# A nanobody against a response regulator domain

## The starting interface

The starting design is a 113-residue nanobody set against the helices and adjoining loops of its target, a response regulatory domain-containing protein. All structures and outcomes described here are computational predictions, and none has been measured.

Target sequence: MKHILIVDDDILMGKSLRRLLEHEGYRVSTAASGSEALAVLHETAADLVITDIFMPGQDGIGAIMDICRDFPKMKIIAMSGGGRLKNIDYLELARNVGAHRTFQKPFTNKELLASIQELLR

Starting nanobody: QVQLQESGGGLVQPGGSLRLSCAASGTIANILLMGWYRQAPGKERELVASILRNGKRFYAESVEGRFTISRDNVKNTLYLQMNSLKPEDTAMYYCRDFDRSSWGQGTQVTVSS

Predicted structure:
């Protein structure tokens, strides 16, 4: 059973995504911050991390780099939080520092699931 | 771990310019990502600008066109050129080495009319 870690401080989004992924047969863990994510990863193996890179008060880019440093084979999907900034620039930065796929909200469940299946193949 | 020391902050009138420097105690040539954050009183720390080892630069929308980040791998120094400063740019500015998760102690920039 593949294990996915979701990093998102939006409780409603996190619950919705957990429900989707559990229905698809994945084991799911959640973290509300990059530091919680690292703590989870050091205690429990995960096959994929899905993280929001624009979480107020947090360093999503730094979190991606920390995960890549500690877990160099980790697959990472980065999502934009949908802020007023040019989210494409942050998504490009995420790709340059280690994200394997990037999504700007809004995106469909089908698009996300296809990317997960491709990365976990 | 690399130590980082910021300098170049100060008091400036709106429309003015400052150049911040961040001296690293060791080589930065192989560092993938360095950047500048700022924190205004009562607000959370925010990423202002960053620069990859290959020279590609990223800016917050609020400073794009006014600020320029650069790095000097010979002097092991990161720079932030800040032009057309506004009161909302008032903050403590911090240098960060993302690879090593290192922060400087900060340099204060105050823009007041």
């Amino acid at each position: 059973m593949k294990h996915i870690l979701i990093v998102d401080d939006d409780i409603l989004m996190g619950k919705s995504l957990r429900r989707l992924l559990e229905h698809e047969g994945y084991r799911v863990s959640t973290a509300a911050s990059g530091s919680e994510a690292l703590a989870v990863l050091h205690e429990t193996a995960a096959d994929l991390v899905i993280t929001d890179i624009f979480m107020p008060g947090q360093d999503g880019i730094g979190a991606i780099m920390d995960i890549c440093r500690d877990f160099p084979k980790m697959k990472i999907i980065a999502m934009s939080g949908g802020g007023r900034l040019k989210n494409i620039d942050y998504l490009e930065l995420a790709r340059n520092v280690g994200a394997h796929r990037t999504f700007q909200k809004p995106f469909t469940n089908k698009e996300l699931l296809a990317s997960i299946q491709e990365l976990l193949r | 771990q690399v130590q980082l020391q910021e300098s170049g902050g100060g008091l400036v009138q709106p429309g003015g310019s400052l150049r911040l420097s961040c001296a690293a105690s060791g080589t930065i040539a192989n560092i993938l990502l360095m950047g500048w954050y700022r924190q205004a009183p009562g607000k959370e720390r925010e990423l202002v600008a960053s620069i990859l080892r290959n020279g590609k630069r990223f800016y917050a929308e609020s400073v794009e066109g006014r600020f320029t980040i650069s790095r000097d791998n010979v002097k092991n120094t990161l720079y932030l050129q800040m032009n057309s400063l506004k009161p909302e740019d008032t903050a403590m500015y911090y240098c960060r080495d993302f690879d090593r998760s290192s922060w400087g102690q900060g340099t204060q920039v105050t823009v007041s009319s």

Residues are numbered sequentially along each chain, without an antibody numbering scheme.

The binder's L32 and L33, in CDR1, lie on a nonpolar patch formed by the target's M65, L93 and V97. From CDR2, L52 rests on target N96, K56 forms a salt bridge with target E92, and F58 covers target D89, E92 and L93. From CDR3, F98 sits on target I61, G62 and M65, R96 pairs with target D59, and S101 forms a hydrogen bond with target D66. In the framework, Y37 and E44 make hydrogen bonds to target D59 and the backbone of target G57, while E64 lies near the like charge of target D89.

Each variant carries one replacement in the binder and is compared with the running best, initially the starting design.

## The helical face and its charged edge

The predicted effect of L33V on affinity is detrimental. The original leucine lies against target M65 and L93, while the valine variant has no reliable placement on the target. Valine is shorter and branches next to the backbone, so it probably cannot fill the same space.

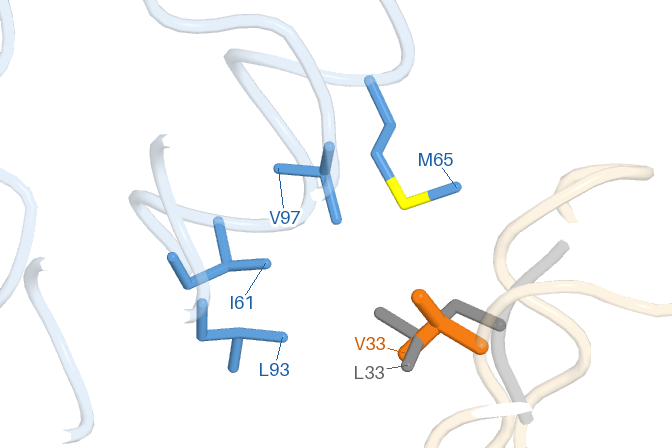
The L33V replacement near target I61, M65, L93 and V97, with the old side chain in gray, the new one in orange and target residues in blue. These views use one predicted model apiece and draw its polar contacts as dashes; a bond that most other predictions lack is treated as absent in the text.

With F98Y, predicted binding worsens. Phenylalanine lays its ring over target I61, G62 and M65, and the position of the tyrosine variant is uncertain. The added hydroxyl may be hard to accommodate, since a buried polar group needs room and a hydrogen-bonding partner.

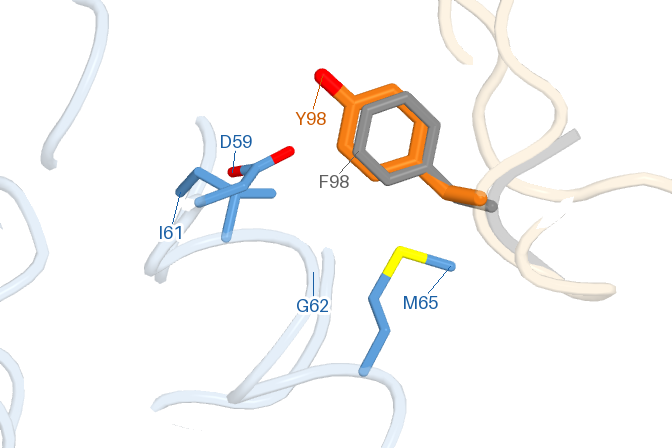
The F98Y replacement beside target D59, I61, G62 and M65.

The K56N variant is expected to bind the target less well. Lysine supplies the salt bridge to target E92, which the shorter, neutral asparagine cannot reproduce. No dependable complex emerges, so the lost charge pair is a likely cause rather than a demonstrated one.

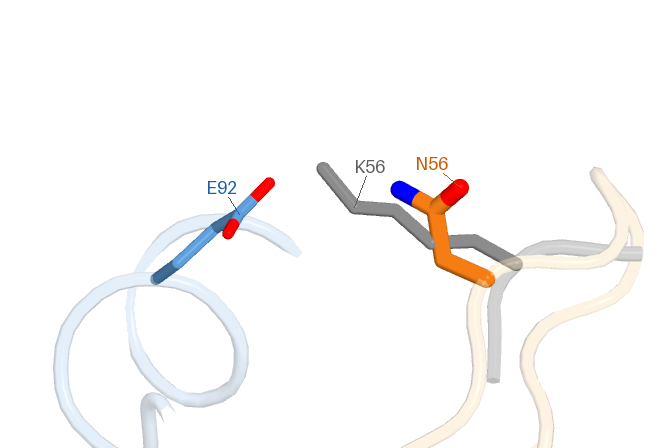
The K56N replacement beside target E92.

When L33S is modeled, it appears to impair binding severely. Serine puts a small polar group where leucine covered target M65 and L93, and the variant finds no well-defined orientation. Giving up both bulk and hydrophobicity plausibly explains why it fares so poorly.

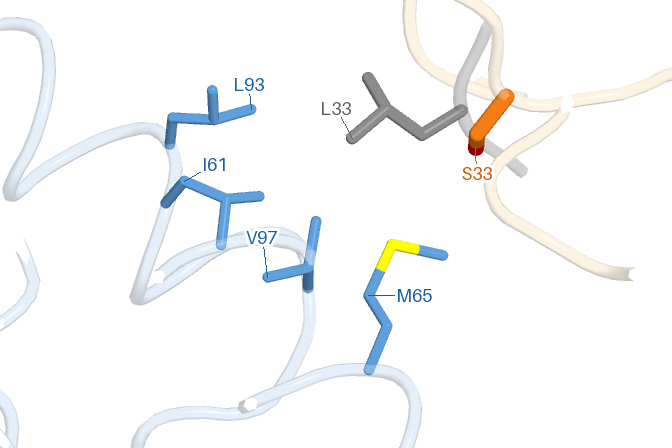
The L33S variant laid onto the earlier design's pose, with target I61, M65, L93 and V97.

Against the target, the F98L variant is predicted to perform far worse than the running best. Leucine remains nonpolar but lacks the broad ring that spans target I61, G62 and M65, and the modeled arrangement becomes unreliable. Glycine leaves a shallow place on a helix, which a flat ring may cover particularly well.

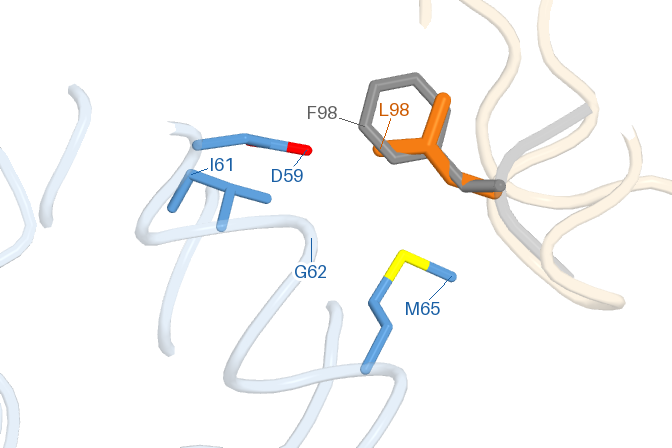
The L98 side chain of the F98L variant near target D59, I61, G62 and M65.

The prediction for L33M is a large loss in affinity. Methionine is as large as leucine and also nonpolar, yet the fit against target M65 and L93 gives way to an uncertain placement. Taken with valine and serine, this suggests that the site depends on leucine's particular branched shape.

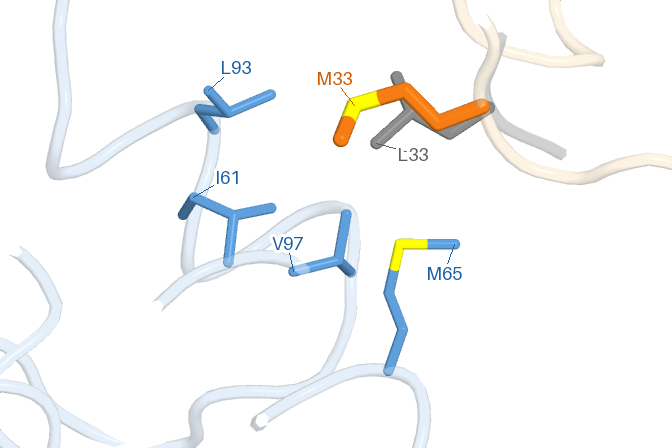
The L33M replacement among target I61, M65, L93 and V97.

## CDR2 and the loop-to-helix junction

For F58Y, the computed effect on affinity is unfavorable. Phenylalanine rests on target D89, E92 and L93, whereas the tyrosine variant cannot be positioned with confidence. A hydroxyl might seem suited to acidic neighbors, but it also lengthens a rigid side chain that may have little room to adjust.

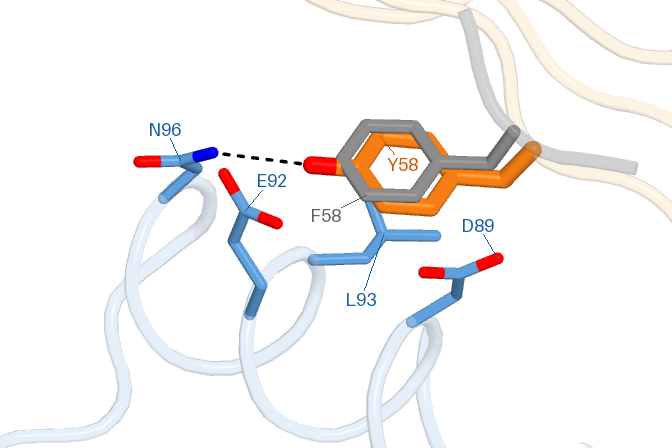
The F58Y replacement near target D89, E92, L93 and N96.

Modeled binding improves with F58M. Methionine keeps the ring's contacts with target D89, E92 and L93 and also reaches target I88. Its flexible chain probably follows this uneven surface, where a loop runs into a helix, more closely than a ring can. F58M is carried forward as the running best.

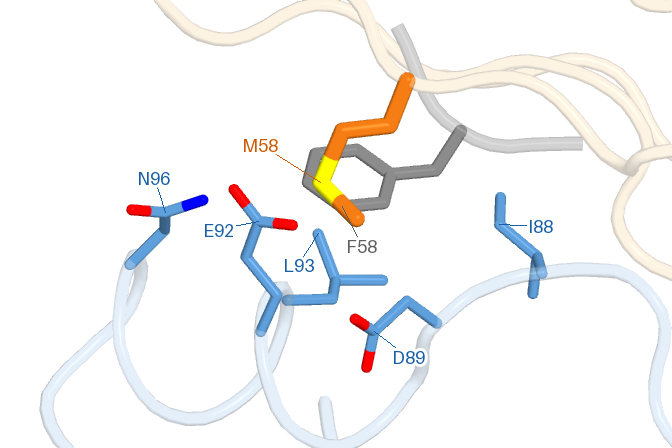
The F58M replacement with target I88, D89, E92, L93 and N96.

The M58V variant binds the target more weakly in the prediction. Valine still touches target I88, D89 and L93 but no longer meets E92. The position seems to need enough length to span the junction, so methionine stays.

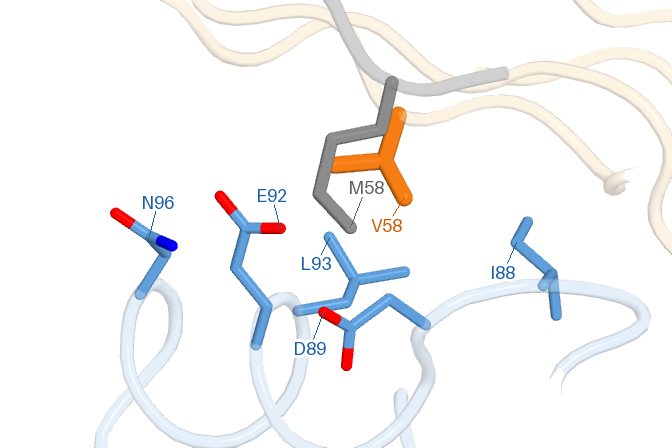
The M58V replacement against target I88, D89, E92, L93 and N96.

## Around the central patch

Modeling R96I points to greatly impaired binding. The binder's R96 pairs with target D59 in the starting design but has no persistent target contact in the running best, and the isoleucine variant has no trustworthy placement. Direct contacts therefore do not explain the loss. Arginine may contribute a favorable charge near an acidic surface, or support the shape of CDR3.

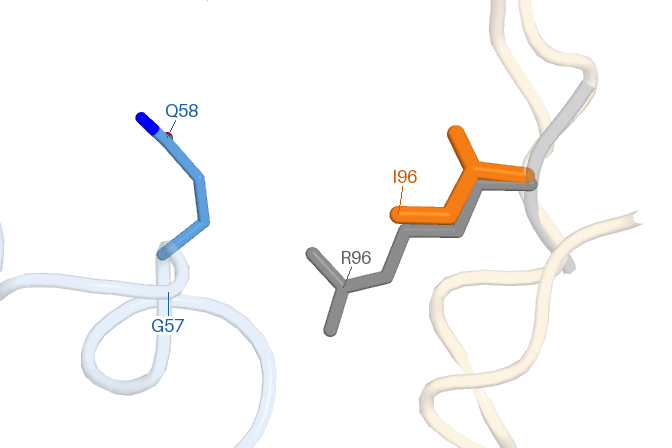
The R96I variant superimposed on the earlier design's pose, with target G57 and Q58.

The L52I variant is computed to perform much worse against the target than the running best. Leucine rests on target N96, and its isomer leaves the orientation of the binder unresolved. Since size and hydrophobicity hardly change, moving the branch toward the backbone presumably disturbs either that contact or CDR2 itself.

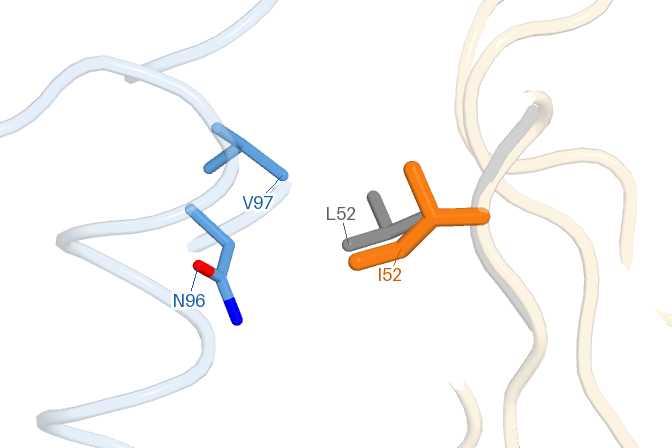
The L52I variant placed on the earlier design's pose, with target N96 and V97.

The likely result of S101H, as modeled, is a gain in affinity. Serine has no lasting target contact in the running best, whereas histidine lies on target G62 and forms a hydrogen bond with target D66. Its ring offers a flat surface and a polar nitrogen together, which appears to suit a glycine beside an aspartate. Elsewhere, binder E44 gains a salt bridge with target R84. S101H joins F58M in the running best.

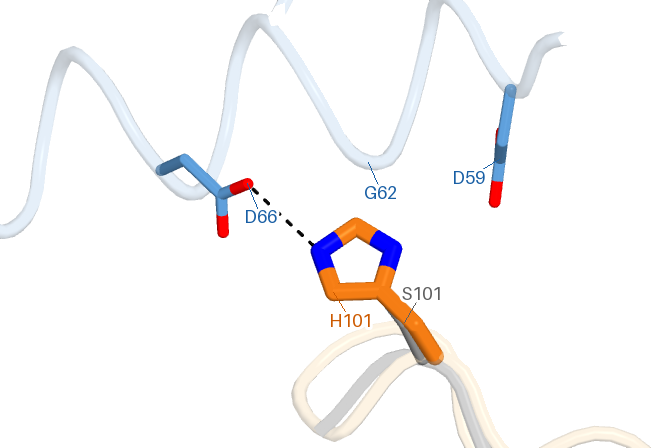
The S101H replacement near target D59, G62 and D66.

The expected effect of D99Y on affinity is strongly detrimental. Aspartate touches target M65, while tyrosine touches both M65 and R69, and binder Y37 regains its hydrogen bond to target D59. These added contacts do not account for the outcome. The aspartate may help shape CDR3 or provide a useful negative charge near target R69.

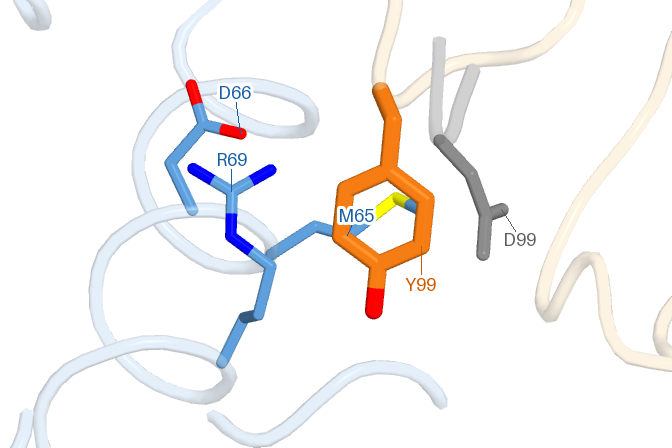
The D99Y replacement beside target M65, D66 and R69.

## The junction and the CDR3 contacts

Predicted binding holds with M58L. Leucine keeps methionine's contacts with target I88, E92 and L93 but loses D89, and the salt bridge from binder E44 to target R84 also disappears. Neither loss seems costly here. A nonaromatic side chain that reaches both I88 and E92 appears sufficient, and methionine remains in the running best.

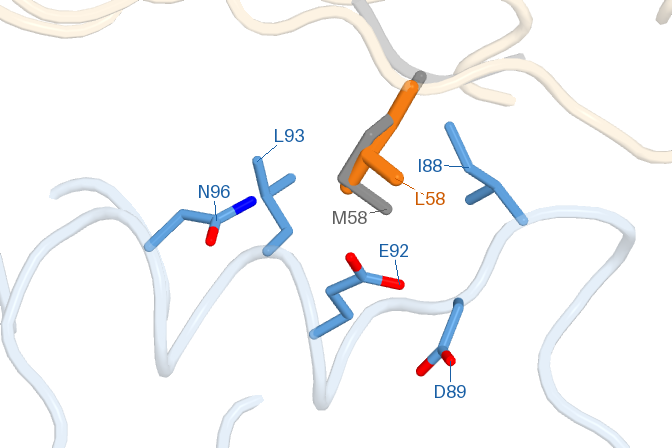
The M58L replacement near target I88, D89, E92, L93 and N96.

The H101R variant is modeled as a weaker binder. Like histidine, arginine lies on target G62, and it adds a hydrogen bond to that residue's backbone while making a salt bridge with target D66. The contacts alone would suggest a gain. One possible explanation is that ordering a long, charged side chain and stripping away its water costs more than these bonds return.

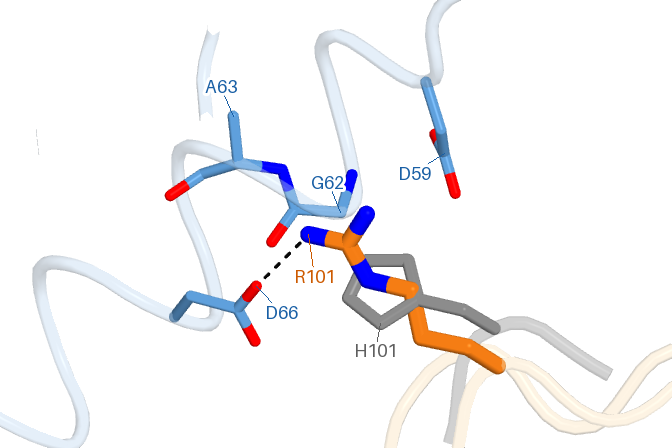
The H101R replacement with target D59, G62, A63 and D66.

In the model, F98H appears to weaken binding sharply. In the running best, phenylalanine covers target D59, I61 and M65. Histidine keeps M65 and forms a hydrogen bond with D59 but loses I61. With tyrosine and leucine also faring poorly, the inference is that this site needs a ring that is both broad and nonpolar.

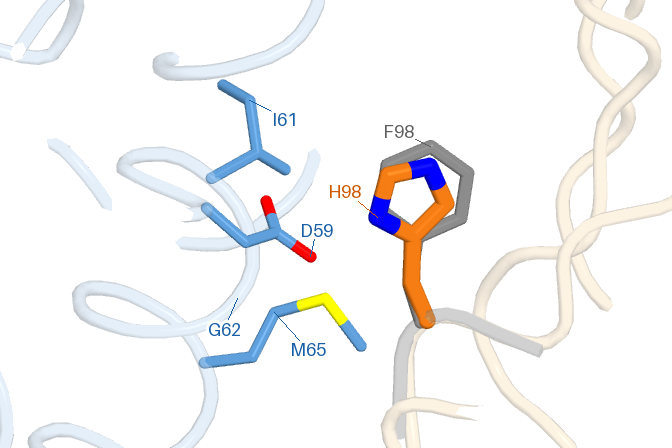
The F98H replacement among target D59, I61, G62 and M65.

## The outer edges of the interface

Against the target, the L32S variant is expected to fall short of the running best. Leucine covers target M65 and V97, while serine only grazes M65. The salt bridge between binder E44 and target R84 is also lost, but M58L tolerates that loss, so the uncovered nonpolar patch is the likelier cause.

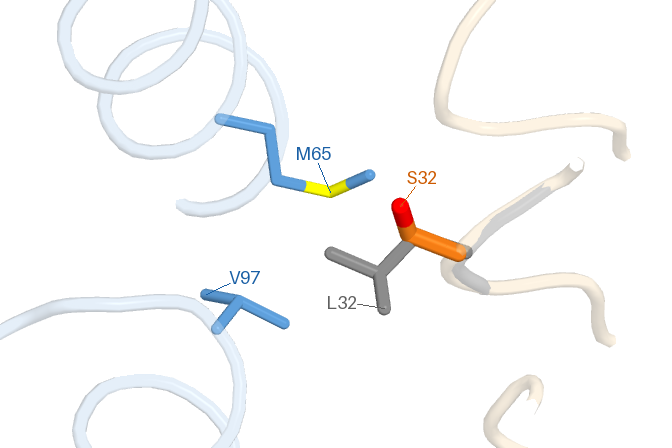
The L32S replacement beside target M65 and V97.

For Y59F, the prediction is probably no real difference in affinity. Tyrosine and phenylalanine both merely brush target N87 and I88, so the hydroxyl seems to contribute little. A backbone hydrogen bond appears between binder S62 and target N87 without an evident benefit, and tyrosine is retained.

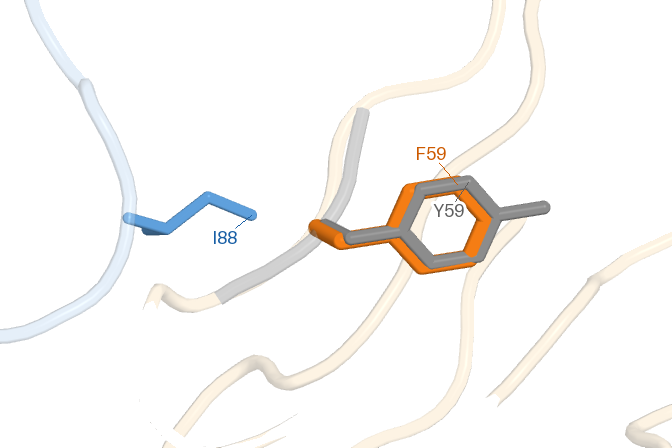
The Y59F replacement near target I88.

## The resulting interface

The best design overall combines F58M and S101H. It is predicted to bind far better than the starting design, although its modeled interface is only moderately certain.

Final nanobody: QVQLQESGGGLVQPGGSLRLSCAASGTIANILLMGWYRQAPGKERELVASILRNGKRMYAESVEGRFTISRDNVKNTLYLQMNSLKPEDTAMYYCRDFDRHSWGQGTQVTVSS

In this complex, binder R96 again pairs with target D59, and K56 meets target N96 as well as E92. The framework also engages the target's loop: binder E44 pairs with R84, L47 rests on I88 and Y90, and A60, E61 and S62 gather around N87.

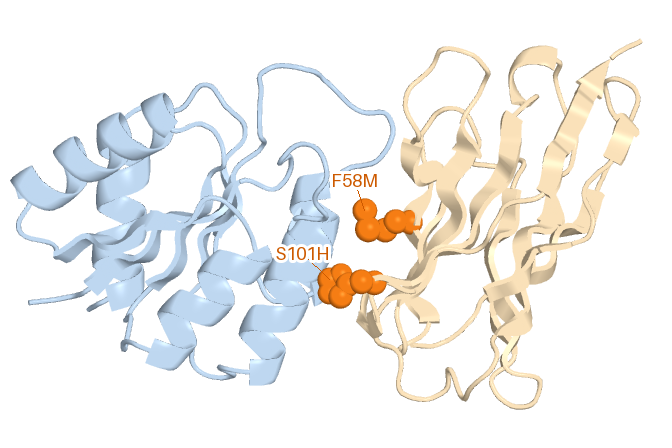
The whole final complex, with the target in pale blue, the binder in pale orange and the side chains changed by F58M and S101H as orange spheres.

## What the target asks of a binder

The predictions favor closely fitted nonpolar side chains over the target's I61, M65, L93 and V97, supplied by binder L32, L33 and F98, with L52 against target N96. Shape matters at positions 33, 52 and 98, where even conservative replacements are predicted to weaken binding. At binder position 58, methionine or leucine is preferred, spanning target I88, E92 and L93, while aromatic rings and the shorter valine do less well.

Around this core, the predictions favor lysine at binder position 56 opposite target E92, and histidine at 101 against target G62 and D66. Binder R96 and D99 are best kept, although their contacts do not fully explain their value, while position 59 accepts tyrosine or phenylalanine.

The changes to avoid are shrinking the central side chains or making them polar, altering the branching of the leucines at 33 and 52, and adding bulk or charge merely to gain contacts. Both Y99 and R101 make additional interactions, yet both are predicted to bind less well.